# Mutating a nanobody against a Halodesulfovibrio DUF2442 domain-containing protein

Target, a DUF2442 domain-containing protein from Halodesulfovibrio: MEQVHQQKAAKMPPFTKYTYSREGIDCVLFFDEKRKWRITINGITPDAKFKKPDTCLEELVANEVMTAWGVGSEILALVPIELDLWERHKA

Starting nanobody, numbered sequentially along the chain: QVQLVESGGGLVQPGGSLRLSCAASGSIKSIQAVGWYRQAPGKQRELVAHITINRKTNYADSVKGRFTISRDNAKNTVYLQMNSLKPEDTAVYYCNELRPRYSGGSYYIGENDGSWGQGTQVTVSS

Predicted complex (target, then binder):
Amino acid sequence: MEQVHQQKAAKMPPFTKYTYSREGIDCVLFFDEKRKWRITINGITPDAKFKKPDTCLEELVANEVMTAWGVGSEILALVPIELDLWERHKA
Amino acid sequence: QVQLVESGGGLVQPGGSLRLSCAASGSIKSIQAVGWYRQAPGKQRELVAHITINRKTNYADSVKGRFTISRDNAKNTVYLQMNSLKPEDTAVYYCNELRPRYSGGSYYIGENDGSWGQGTQVTVSS
């Protein structure tokens, strides 16, 4: 059914990129070409991918999993985990 | 430049509780870390607790288990809940932002070089 396929293909989030920039901290949380959420912090982009941006922040930043890619805990402590603290960008 | 204003101090008996408030003049979302400090007569000001934008907390050993720092972004306020107060907690309490500093490839949290507020007096006396 063509309508069913179109509904599944229209699962784009209203915002596909969030940014947060402060002195020496540059973060981009983004929806990639495979429809997964990823994050870059100070030029480091883990190969971990998430279905939701909140889960990306919770796991990589709040739970400090991103330390496995070399982003120190002191940096992660300065990255907000609530999306409303980020600058959002439309698709 | 966000300004922080302290309130909530007072006179309490030993074992009592107080909640200090640190209200921001602008959006607290722009502040990556806030610390509560205290200065007792004849002593240097010391960091008592801090909280980051990621809500990570740190406490001085002398207050661990008795004080709790928290931040409420909707109210633009950082709180210090002080329980089981002791006479040695008597001091003027100040809040100030902590600035992230980058040196040698690492971040650390340093004190703000700027001004201090008037503070709020906490007196624990029988």

Every structure and binding outcome here was computed, and nothing was measured.

## CDR3 and CDR2 near the target's Glu23 and Leu78

The first step put serine in place of Pro100 in the binder's CDR3. Honestly, this mutant looked like a predicted improvement over the starting design. Proline had rested on the target's Leu78, whereas serine hydrogen-bonded to the backbone of Glu23 and lay against Ile25. The binder's Arg101 and Tyr102 also engaged Glu23, and its Ile109 reached Leu78, although Gln32, Ile53 and Arg55 each gave up an interaction. A small polar residue probably let the loop settle against the target's exposed backbone. This design became the parent.

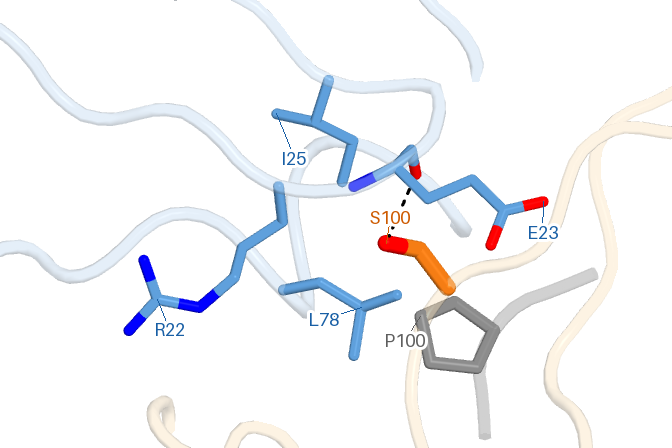
Serine (orange) in place of Pro100 (gray), with the target's Arg22, Glu23, Ile25 and Leu78 in blue. Throughout, dashed lines are the polar contacts of just the one model drawn; the text follows the consensus of the predictions, so the two can differ.

Next came leucine in place of Ile53 in CDR2: predicted binding deteriorated sharply versus the parent. Isoleucine had sat against a hydrophobic patch formed by the target's Leu78, Pro80 and Leu85, and the mutant could not be placed reliably. Leucine is just as greasy but branches farther from the backbone, so shape seemed to matter here.

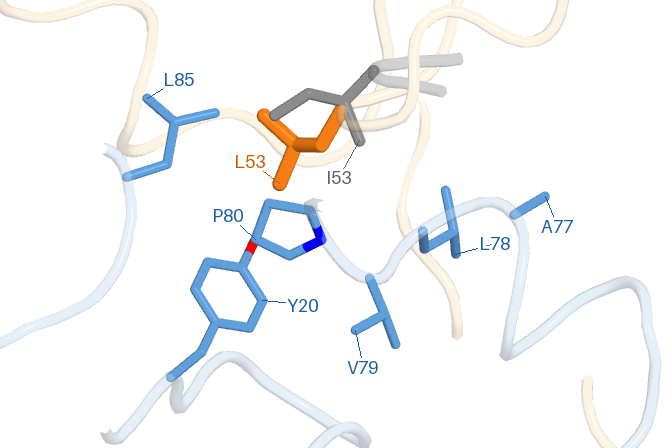
Leucine in place of Ile53, near the target's Leu78, Pro80 and Leu85.

For the variant with asparagine in place of Ser100, we expected much weaker binding than the parent's. Serine's hydrogen bond to the target's Glu23 backbone and its contact with Ile25 gave way to an uncertain binding mode. Asparagine can hydrogen-bond too, but its larger amide may not have fitted so close to the target's main chain.

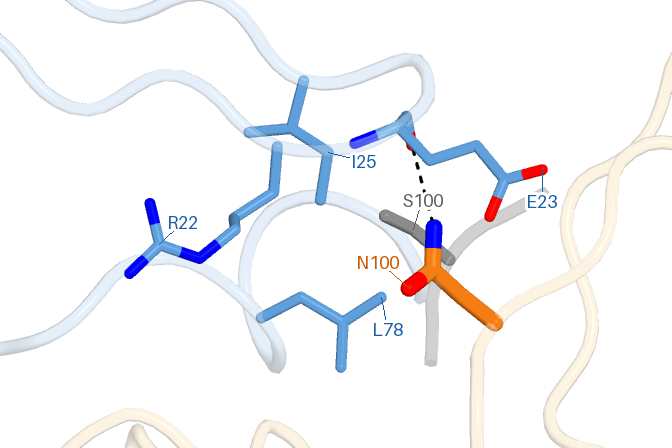
Asparagine in place of Ser100, near the target's Glu23 and Ile25.

Tyrosine in place of Arg101 left the binder's modelled hold far looser than the parent's. Arginine had lain along the target's Glu23 and formed a salt bridge with it. The mutant had no dependable position on the target, perhaps because a neutral, rigid ring suited this acidic loop poorly.

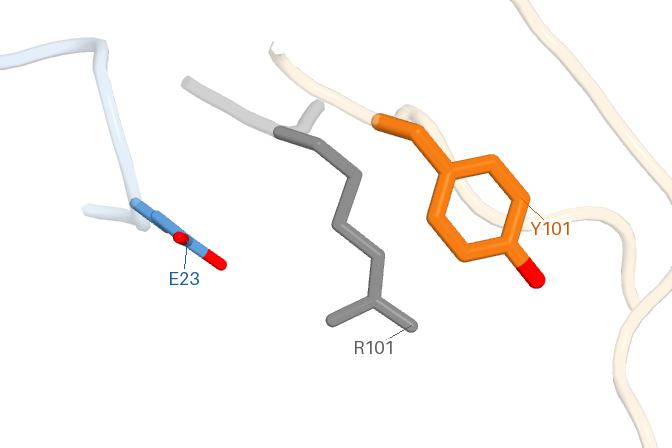
Tyrosine in place of Arg101, beside the target's Glu23.

## CDR1 against the target's Arg22

Still on the Ser100 parent, the mutant with threonine in place of Gln32 looked like a big step backward in the predictions. Glutamine had leaned on Arg22, a strand residue of the target, and no trustworthy complex emerged without it. Threonine is polar as well, but shorter and branched, and may have been unable to reach.

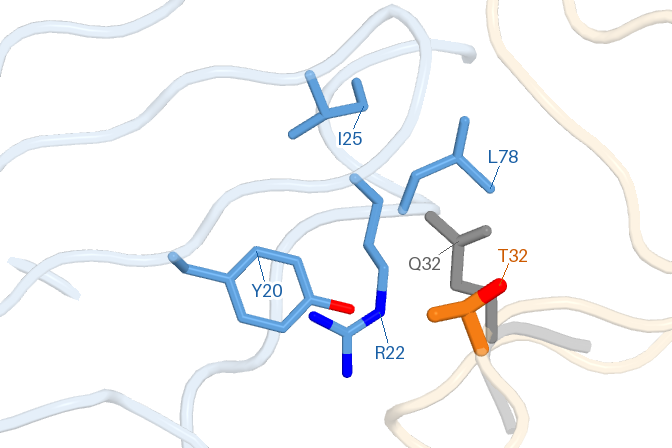
Threonine in place of Gln32, near the target's Arg22 and Leu78.

The following step put methionine in place of Gln32: computed binding fell far below the parent's. Again there was no convincing arrangement to compare with glutamine's contact on the target's Arg22. Methionine has similar reach but no amide, so the two mutations together suggested that this position needed both length and a polar tip.

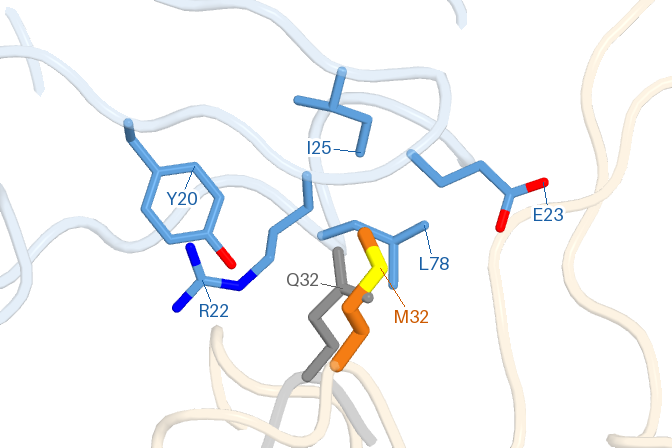
Methionine in place of Gln32, near the target's Arg22, Glu23 and Leu78.

## CDR2 around the target's Ala77

With serine in place of Lys56, we expected weaker binding than the parent's. Lysine had stretched across the target's Ala77 to hydrogen-bond with the Ala62 backbone and pair with Glu64, while serine only grazed Ala77. The binder's Gln32, Asn54 and Arg55 picked up interactions, but Asn54 lost its bond to the target's Val79, and Ser100 let go of Glu23 and Ile25. The long, positive side chain probably helped anchor the whole interface.

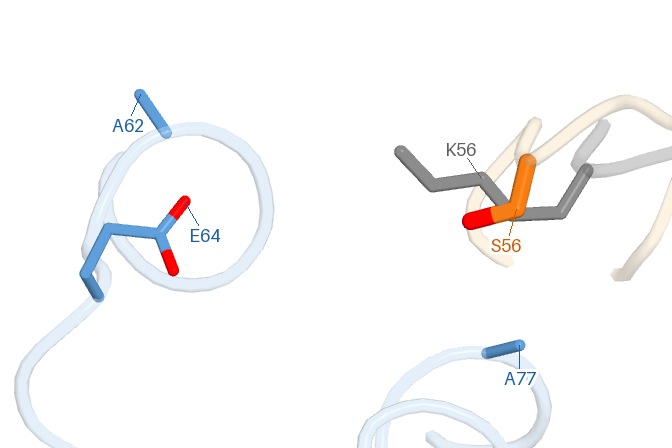
Serine in place of Lys56, with the target's Ala62, Glu64 and Ala77.

Histidine in place of Asn54 loosened the predicted grip greatly relative to the parent. Asparagine had nestled against the target's Ala77 and hydrogen-bonded to the backbone of Leu76, Val79 and Ile81, where a helix runs into a loop. The histidine mutant found no clear docking position. A bulkier ring likely could not reproduce the geometry of that compact amide.

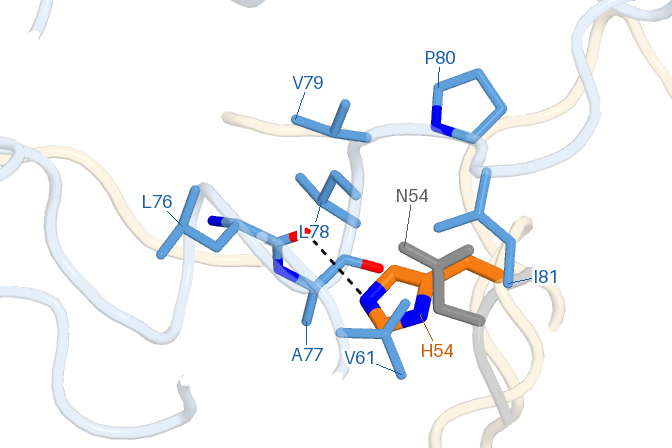
Histidine in place of Asn54, amid the target's Leu76, Ala77, Val79 and Ile81.

Honestly, the mutant with serine in place of Thr52 looked like a major predicted setback against the parent. Threonine had hydrogen-bonded to the target's Ala77 backbone while touching Ala77 and Leu78, and the mutant's placement was unreliable. Serine keeps the hydroxyl, so the missing methyl group may have been needed to fill space and orient it.

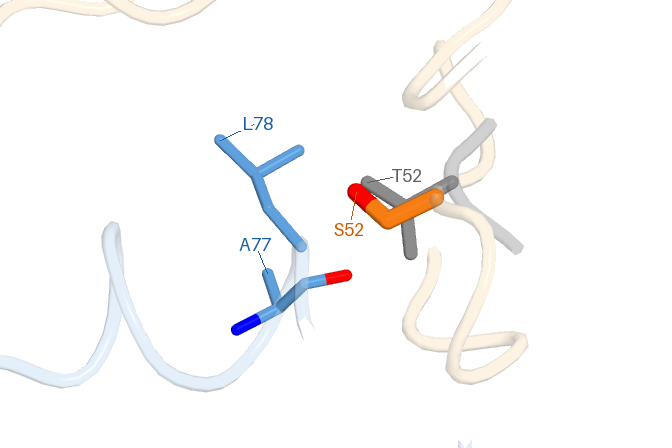
Serine in place of Thr52, beside the target's Ala77 and Leu78.

## The target's Leu85 patch and the contacts flanking it

Then came arginine in place of Lys29 in CDR1: predicted binding improved over the parent. Lysine had formed a salt bridge with the target's Asp84 and rested on Leu85. Arginine kept both interactions and also paired with Glu82, its broad guanidinium group apparently spanning the neighbouring acids. This mutation was carried forward with Ser100 as the new parent.

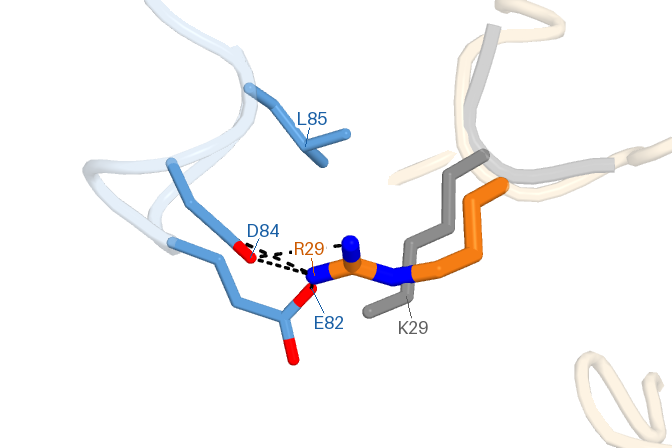
Arginine in place of Lys29, with the target's Glu82, Asp84 and Leu85.

For the variant with valine in place of Ile53, we expected binding to be weaker than the new parent's. Valine still touched the target's Leu78 and Pro80 but fell short of Leu85. Elsewhere, the binder's Asn54 gained contact with Pro80 and its Arg101 came away from Glu23. Taken with the leucine result, this suggested that branching near the backbone preserved the fit, while isoleucine's extra carbon completed it.

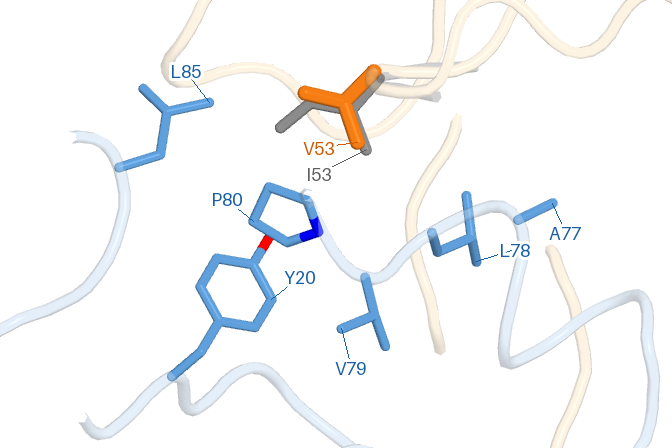
Valine in place of Ile53, near the target's Leu78, Pro80 and Leu85.

Tyrosine in place of Arg101, now on the Arg29 parent, left the computed hold much looser. The mutant again lacked a credible binding mode. In this parent Arg101 touched the target's Glu23 without a salt bridge, so losing that bridge could not be the whole explanation. The ring itself may have been hard for the loop to accommodate.

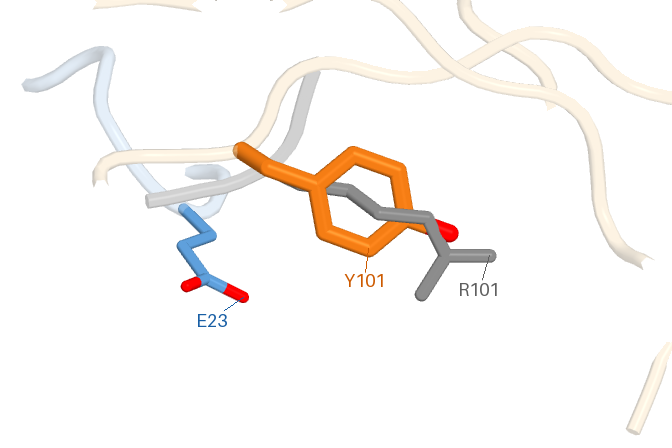
Tyrosine in place of Arg101 on the Arg29 parent, beside the target's Glu23.

The mutant with tyrosine in place of Thr52 looked like a large step backward from the parent in the modelling. Tyrosine still lay on the target's Ala77 and Leu78 but lost the hydrogen bond to Ala77's backbone. The binder's Gln32, Ile53 and Asn54 made new contacts, while its Arg29, Asn54 and Lys56 lost theirs with the target's Glu82, Val79 and Ala77, respectively. With both a smaller and a larger replacement faring badly, threonine's exact size and hydroxyl placement seemed important.

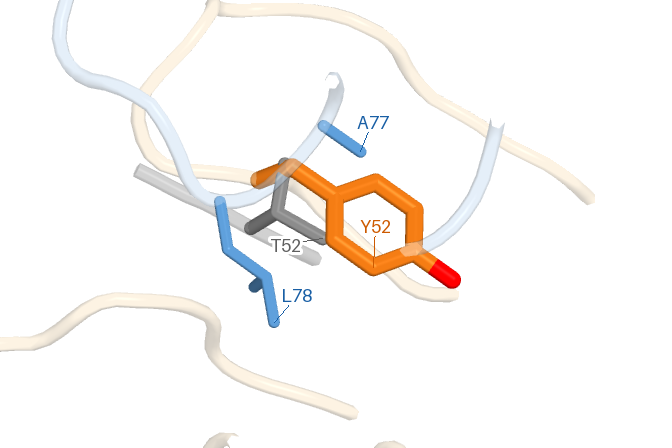
Tyrosine in place of Thr52, against the target's Ala77 and Leu78.

## The target's helices and its Gly24 loop

Another step put leucine in place of Ile109 in CDR3: expected binding dropped steeply versus the parent. Isoleucine had touched the target's Leu78, and the mutant gave no reliable complex. That contact alone did not explain so large an effect, though the altered branching may have disturbed the loop's shape.

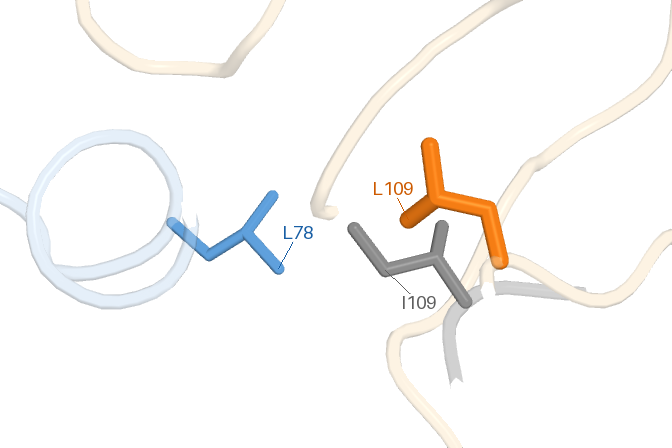
Leucine in place of Ile109, overlaid on the parent's pose near the target's Leu78.

For the variant with glutamate in place of Arg29, we expected far weaker binding than the parent's. Arginine had paired with the target's Glu82 and Asp84 and covered Leu85, whereas the mutant's position was left in doubt. Repulsion between acids was the likely cause, consistent with both lysine and arginine forming salt bridges here.

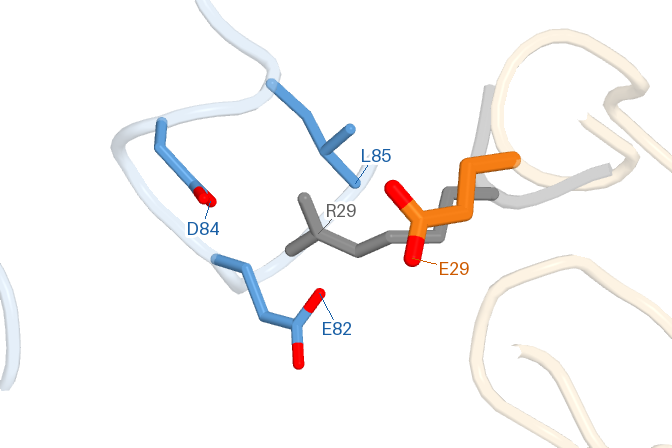
Glutamate in place of Arg29, overlaid on the parent's pose near the target's Glu82, Asp84 and Leu85.

Tyrosine in place of Ile109 made the predicted hold far looser than the parent's. As with leucine, isoleucine's contact with the target's Leu78 gave way to an unresolved arrangement. Neither an isomer nor a large aromatic could stand in, which hinted at a need for isoleucine's particular shape.

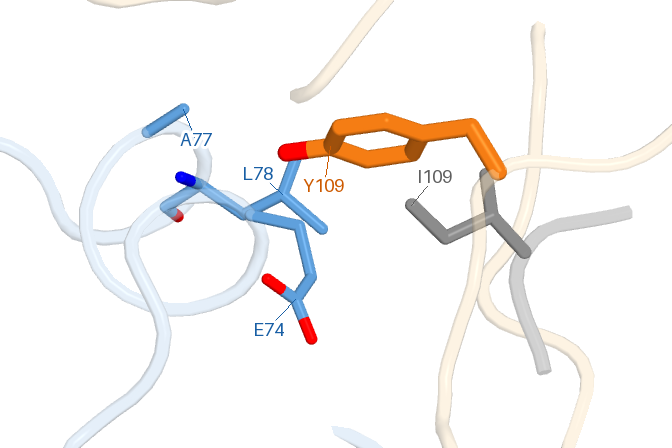
Tyrosine in place of Ile109, overlaid on the parent's pose near the target's Glu74, Ala77 and Leu78.

Honestly, the mutant with isoleucine in place of Tyr107 in CDR3 looked like a predicted improvement over the parent. Tyrosine had covered the target's Gly24, Ile25 and Ile75, and isoleucine kept only Gly24 and Ile75. Meanwhile the binder's Arg99 gained a salt bridge with the target's Glu23, and Arg101 left that residue. A compact hydrophobic side chain may have let CDR3 reseat more favorably despite covering less surface. This mutation was kept.

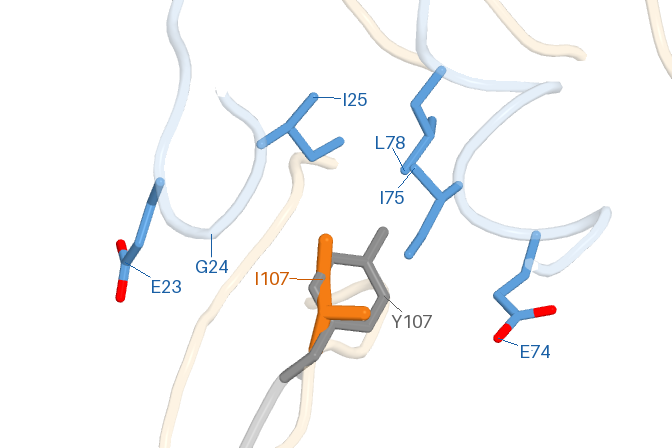
Isoleucine in place of Tyr107, near the target's Glu23, Gly24, Ile25 and Ile75.

## What this target wants from a binder

The best design overall combined Arg29, Ser100 and Ile107. It was predicted to bind far better than the starting nanobody, with a confidently modelled interface.

Final sequence: QVQLVESGGGLVQPGGSLRLSCAASGSIRSIQAVGWYRQAPGKQRELVAHITINRKTNYADSVKGRFTISRDNAKNTVYLQMNSLKPEDTAVYYCNELRSRYSGGSIYIGENDGSWGQGTQVTVSS

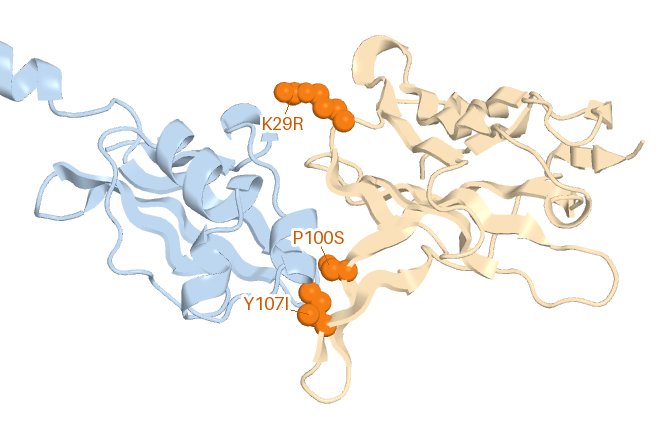
The final complex, with the target in pale blue, the binder in pale orange and the mutated side chains as orange spheres.

The predictions favor a closely fitted CDR2 over the target's stretch from Leu76 to Pro80. In the binder, that means threonine at 52 and asparagine at 54 to hydrogen-bond with the target's backbone, and isoleucine at 53 to cover its Leu78, Pro80 and Leu85.

Around that core, they favor long, positive side chains facing the target's acids. The binder's Arg29 met Asp84, and in some models Glu82, while Lys56 met Glu64. Arg55 and Arg99 paired with the target's Glu82 and Glu23 in the final model, though neither was mutated.

Along the target's segment from Arg22 to Ile25, the preferred binder residues are glutamine at 32, a small serine at 100 and isoleucine at 107, which also reaches the target's Ile75. The binder's Arg101 and Ile109 are worth retaining: neither was among the final model's main contacts, but every replacement tried was predicted to be much worse.

The predictions argue against an acid at binder position 29, a short neutral residue at 56, and the rings tried at 52, 54, 101 and 109. They also warn against assuming that a conservative swap is safe, since exchanging isoleucine for leucine or threonine for serine was enough to cost a well-defined complex.